The target is a PqqD family protein from Paenibacillaceae, possibly a single domain of it.

Target sequence: MNHYIRKSSCETIVLDDETMILNPESLTITKISQVGGFCWSQLSAAQSVHTLSAAVQEHYGDTELSVEQDITEFLFDLLECGLIEAKE

The site combines strand residues (E18 and T30 to S33) with a helical surface, where V35, I71, F74, L78 and C81 lie among the acidic D70, E73, D77 and E80. The binder is a nanobody, numbered sequentially along its chain, that meets this site mainly through CDR3.

Starting binder: QVQLQESGGGLVQAGGSLRLSCAASGSINGILDGGWYRQAPGKQRELVAAITSDGNTDYANSVKGRFTISRDNAANTVYLQMNSLKPEDTAVYYCNVNLERRLGLEQEYWGQGTQVTVSS

Modelled complex:
């Protein structure tokens, strides 16, 4: 099972419940809010889809189905943006 | 993946109308903010019209009363209705959108541009 972690080169700024991520390698700013912002905060340490899903359910209580699928797709989006890296 | 498809440009006589469309497709939850910019040869790109997620609009002074920005959230599309076109409106028009992906992730995309030419 793959684990994922924030790239150390990215900087995080949190303002008014919004997360802004500066990627100096691509010169981009990415905004993430709500559940995704929480997931990003957990990615300061290596996380799997399973550990992130558990953290989301614990933080928000029972959520709709597909939490693991939503998190899987979100992680793939973050990989595409160059904001996280896979650890295996 | 996410793609933007711009359409609706072309050649039109002064006083005529055109409607530009910018459709977002792919794995997205919707458009947060949208806008249209234009760039004439030798000039800087300028904002023409913007629309927020709440439907609030803003326009460049040069187009107020003639252009209308609108959105169709079900179709993930932003429109620019351009009426009473003038030769000064001749430019490449670019769609710019902030898209919502999963879990509150926002991504900005630019269209490739569509030529609008207004002949006198």
């Amino acid at each position: 099972m793959n684990h994922y972690i924030r790239k150390s080169s990215c900087e995080t700024i949190v303002l008014d419940d919004e997360t802004m991520i500066l990627n100096p390698e691509s010169l981009t700013i990415t905004k993430i809010s709500q559940v995704g912002g929480f997931c990003w905060s957990q990615l300061s340490a290596a996380q799997s889809v399973h550990t992130l899903s558990a953290a989301v359910q614990e933080h928000y209580g029972d959520t709709e189905l597909s939490v693991e699928q939503d998190i899987t797709e979100f992680l793939f989006d973050l990989l595409e943006c160059g904001l996280i890296e896979a650890k295996e | 993946q996410v793609q933007l498809q711009e359409s609706g440009g072309g050649l039109v006589q002064a006083g005529g109308s055109l409607r530009l469309s910018c459709a977002a497709s792919g794995s997205i939850n919707g458009i947060l903010d949208g806008g249209w910019y234009r760039q004439a040869p030798g000039k800087q790109r300028e904002l023409v019209a913007a629309i927020t997620s709440d439907g609030n609009t803003d326009y460049a002074n040069s187009v107020k009363g003639r252009f209308t920005i609108s959105r169709d959230n079900a179709a993930n599309t932003v429109y620019l209705q351009m009426n009473s076109l003038k030769p000064e409106d001749t430019a490449v028009y670019y769609c710019n959108v902030n898209l919502e992906r999963r879990l509150g992730l926002e991504q900005e995309y630019w269209g490739q541009g569509t030529q609008v030419t207004v002949s006198s």

Every structure and binding outcome here is computed, and none is measured. Each variant is built on and compared with the reference, the best design so far.

R102D, in CDR3, is evaluated for binding, and the predicted call is unfavorable. The arginine forms salt bridges with target D70 and E73, whereas the aspartate variant cannot be placed reliably. An acid facing two acids is probably repelled.

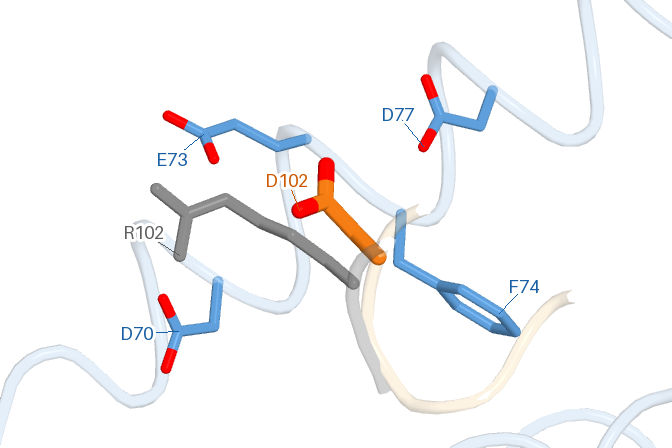
R102D near target D70, E73, F74 and D77, with the old side chain gray, the new one orange and target residues blue. Each close-up shows one of several predicted models, with close polar atoms joined by dashes; the discussion ignores those that don't recur across predictions.

Computationally, the binder carrying S27N binds comparably to the reference. This CDR1 serine only grazes target E73, while asparagine hydrogen-bonds to it, and binder R102 gains contact with target F74. The additions bring no clear benefit, so serine stays.

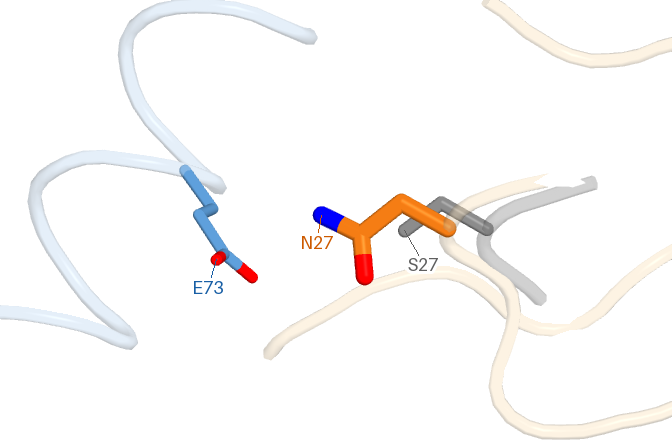
S27N beside target E73.

The R101D variant's predicted affinity rises above the reference. In CDR3, a salt bridge to target D77 becomes a like-charge pairing, and the bridges from binder R102 to target E73 and binder E106 to target K31 disappear. Binder E100 gains a hydrogen bond to target S33, and binder Q107 now touches D77, but the contacts do not readily explain the improvement. R101D is carried forward.

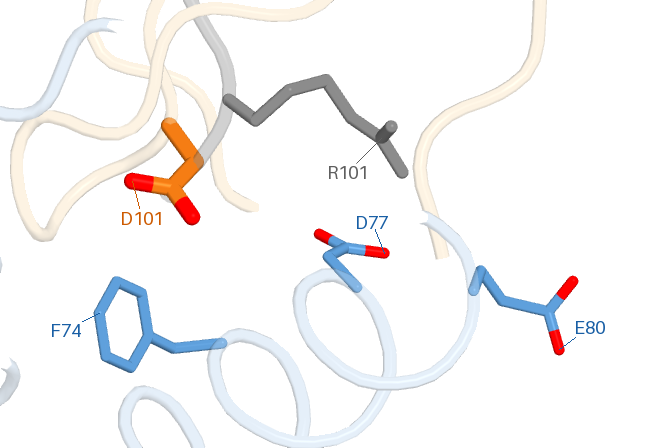
R101D with target F74, D77 and E80.

With L105N, the modelled complex is likely far looser. This CDR3 leucine nestles against target I32, F74, D77 and L78; with asparagine, no dependable binding arrangement emerges. A polar amide seems a poor match for this largely hydrophobic patch, and leucine stays.

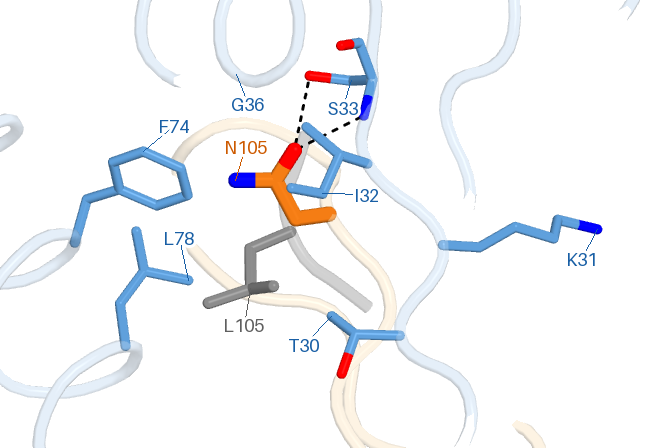
L105N amid target T30 to S33, F74 and L78.

Together, N29R, E106Q and Q107R are predicted to stabilize the complex. In CDR1, R29 turns a faint contact with target Q34 into a hydrogen bond. In CDR3, Q106 keeps its backbone hydrogen bond and packing with target K31 while removing a negative charge near target E18. Position 107, previously just resting against target D77, now forms salt bridges with D77 and E80 and touches C81. Binder S27 loses a hydrogen bond to target E73. All three mutations plausibly suit an acidic surface, though none can be credited alone, and all enter the reference.

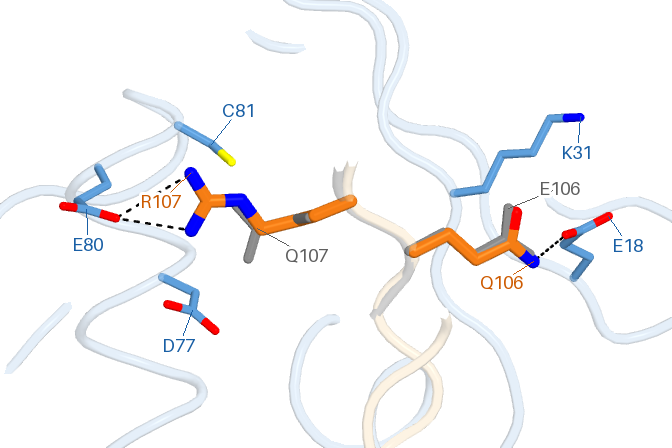
E106Q and Q107R with target E18, K31, D77, E80 and C81.

Under R29T, L103V and L105F, computed affinity drops sharply. In the reference, R29 hydrogen-bonds to target Q34, L105 occupies its hydrophobic patch, and CDR3 L103 lies against target V35, D70, I71 and F74, its backbone bonded to G36. The variant has no trustworthy placement. Valine may be too short or phenylalanine too bulky, but the effects cannot be separated, and the set is dropped.

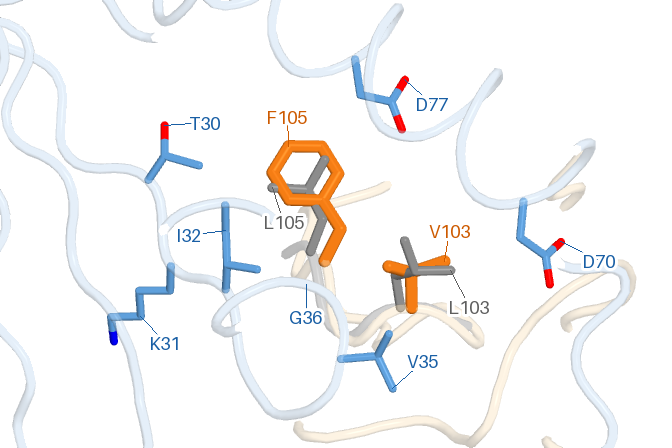
L103V and L105F with target T30, K31, I32, V35, G36, D70 and D77.

The pair D101R and R102A receives a favorable binding prediction. Restoring arginine at 101 replaces the like-charge pairing with a salt bridge to target D77. Position 102 gives up its bridge to target D70 and its contact with L65, and the alanine sits against D70 and E73. Binder R29 now bridges both acids, so the smaller neighbor may be making room for it. Hydrogen bonds from binder S27, R29 and E100 to target D70, Q34 and S33, respectively, are lost. Both mutations are kept, with the credit shared.

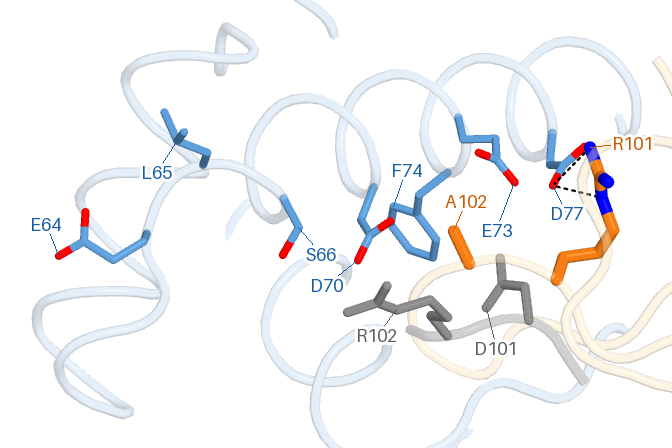
D101R and R102A with target L65, D70, E73, F74 and D77.

In the calculation, T52N binds about as well as the reference. Neither residue at this CDR2 position touches the target consistently, which fits the neutral result, although binder A102 loses contact with target E73. Threonine stays.

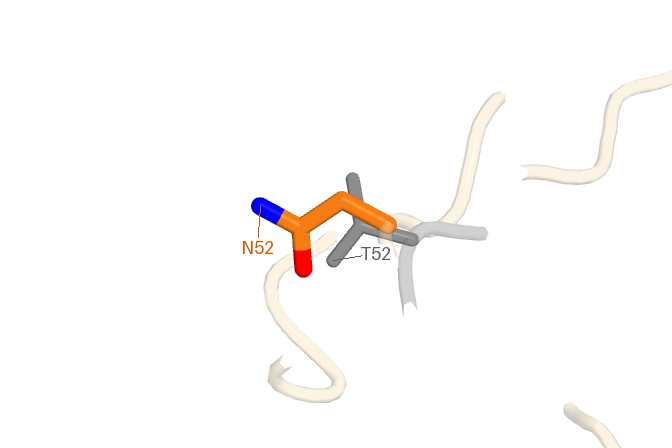
T52N, with no target residue close enough to draw.

The G104P variant's predicted affinity sinks far below the reference. This CDR3 glycine makes a backbone hydrogen bond with target S33, and the proline variant has no well-defined binding position. Proline lacks a backbone NH and restricts the loop, probably preventing the close fit that glycine allows.

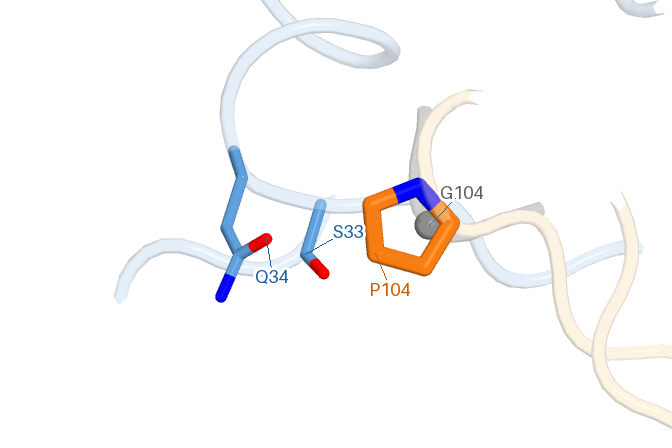
G104P beside target S33 and Q34.

With I31L, the modelled complex is likely tighter. Neither side chain at this binder CDR1 position makes lasting target contact, but binder S27 gains a hydrogen bond to target E73. A shift in loop shape is possible, though the contacts leave the cause uncertain. I31L joins the reference.

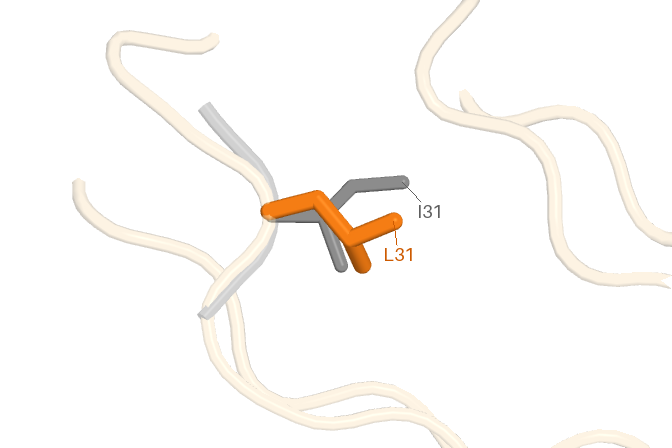
Binder mutation I31L, with no target residue near enough to show.

S27E, L105E and R107T together are predicted to destabilize the complex severely. They replace a hydrogen-bond partner of target E73, the leucine against target I32, F74 and L78, and the arginine bridging target D77 and E80. The variant's placement is unresolved. Adding two acids and removing a base probably conflicts with this surface, but no single mutation can be blamed, and none is kept.

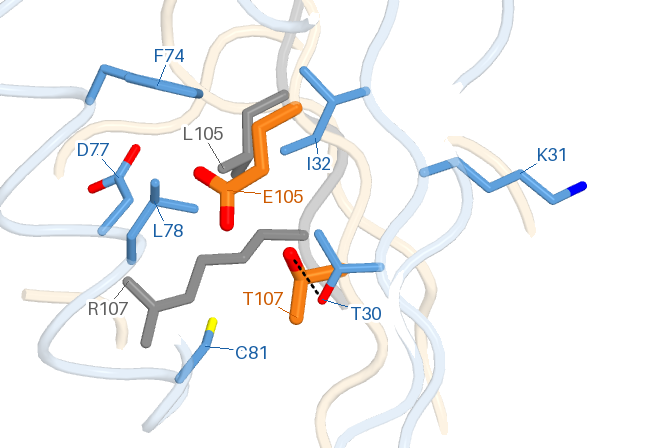
L105E and R107T with target I32, F74, D77, L78 and C81.

Under R101K and G104L, predicted affinity falls steeply. Lysine preserves the salt bridge to target D77. L104 loses glycine's backbone bond to target S33 and instead touches T30, F74 and D77, part of the surface used by binder L105. Binder L103 switches its backbone bond from target G36 to S33 and leaves D70, while binder R29 loses its bridge to target E73. This suggests a loop slipping out of register, though lysine's share is unknown. The reference stands.

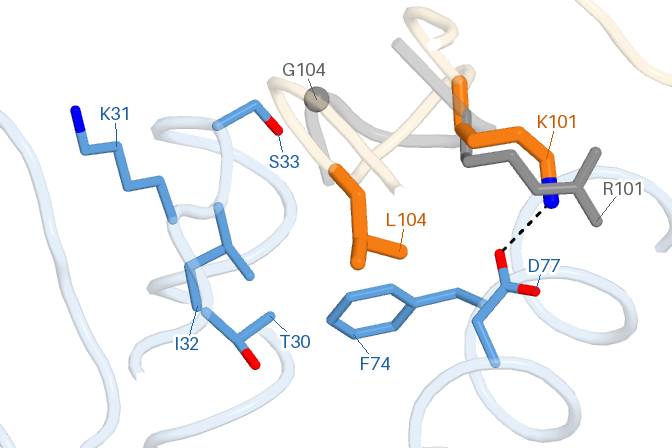
R101K and G104L with target T30 to S33, F74 and D77.

For Y109N, the predicted effect on binding is unfavorable. The CDR3 tyrosine only brushes target D77, and asparagine makes no persistent contact. So small a change hardly explains the result; the ring may help support the loop. Tyrosine stays.

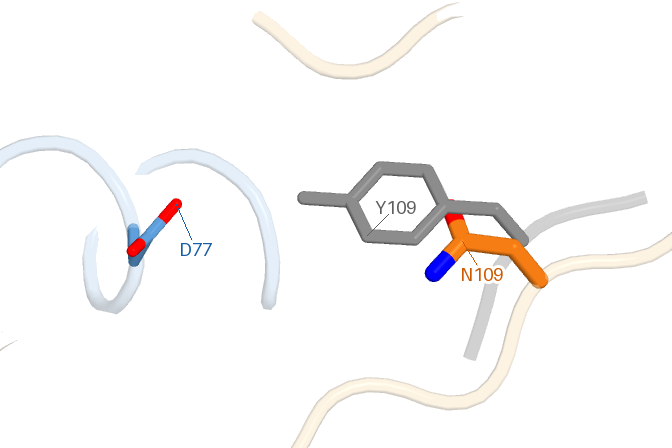
Y109N near target D77.

Computationally, G104E binds far less well than the reference. Glutamate still hydrogen-bonds to target S33, but the backbone-to-backbone bond is gone, as is the one between binder L103 and target G36. Binder A102 and L105 lose contact with target D70 and D77, respectively. New contacts, including a bridge from binder R101 to target E80, do not compensate. Here too, a side chain at 104 appears to disturb the backbone fit, and glycine stays.

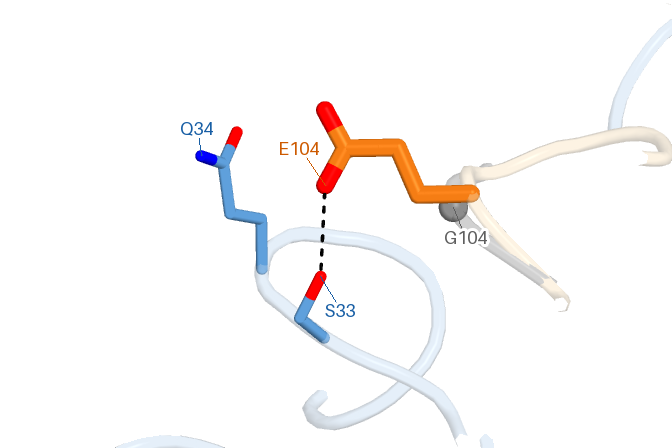
G104E beside target S33 and Q34.

The R107E variant's expected affinity lies far below the reference. Glutamate still touches target C81 but forfeits the salt bridges to D77 and E80. Binder S27 also loses its bond to target E73, and binder A102 trades contact with target D70 for F74. This single mutation supports a preference for positive charge at 107, and arginine stays.

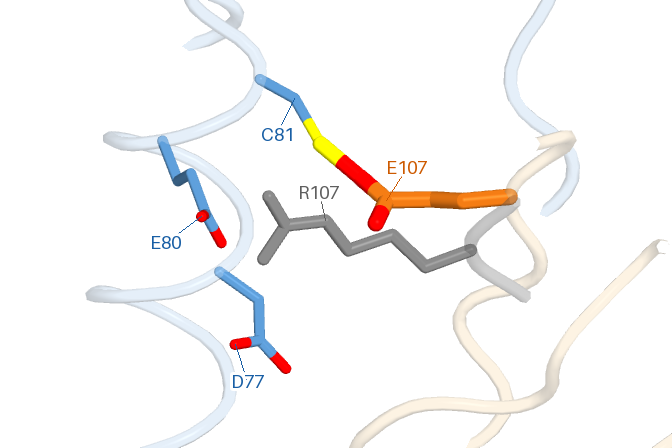
R107E with target D77, E80 and C81.

With L103I and G104T, the modelled complex is likely much looser. The original pair supplies backbone bonds to target G36 and S33 and packing against V35, I71 and F74, whereas the variant cannot be positioned with confidence. Losing glycine could be enough, given the other results at 104, so isoleucine's own effect is unknown. Neither is kept.

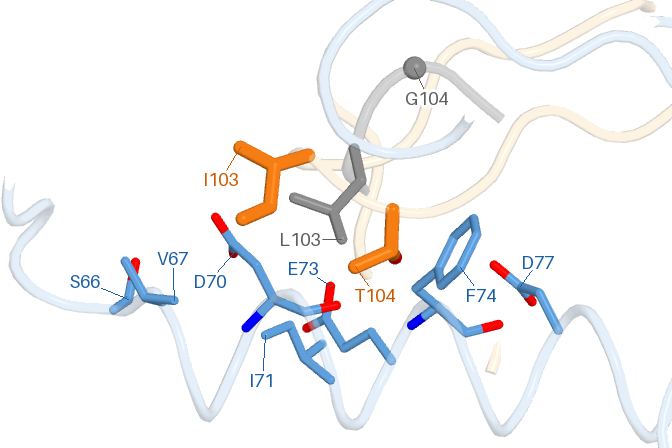
L103I and G104T, laid onto the earlier design's pose, with target D70, I71, E73, F74 and D77.

The best design is the reference established by I31L. It differs from the start by N29R, I31L, R102A, E106Q and Q107R, with R101 restored. Its interface is confidently modelled, and its predicted binding is far better than the start's.

Final binder: QVQLQESGGGLVQAGGSLRLSCAASGSIRGLLDGGWYRQAPGKQRELVAAITSDGNTDYANSVKGRFTISRDNAANTVYLQMNSLKPEDTAVYYCNVNLERALGLQREYWGQGTQVTVSS

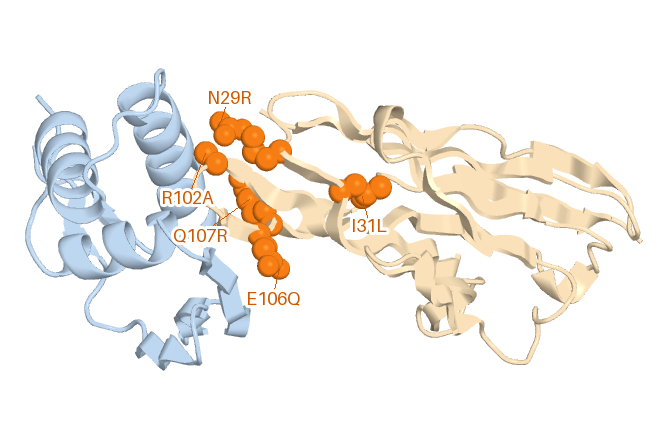
The whole final complex, with the target pale blue, the binder pale orange and side chains that differ from the start as orange spheres.

The predictions favor a binder whose CDR3 runs from 103 to 106 with backbone bonds to target G36, S33 and K31. They favor glycine at 104 and leucine at 105, against target I32, F74 and L78. Leucine at 103 covers target V35, I71 and F74, although it is never varied alone.

Around this core, the favored design meets the target's acids with arginines: R107 for D77 and E80, R29 for D70 and E73, and R101 for D77. The evidence is strongest at 107 and mixed at 101, where aspartate improves an earlier design. Small A102 and neutral Q106 succeed as parts of combinations, while L31 and Y109 seem to help indirectly. The predictions argue against replacing G104, putting a polar residue at 105, or placing an acid at 102 or 107.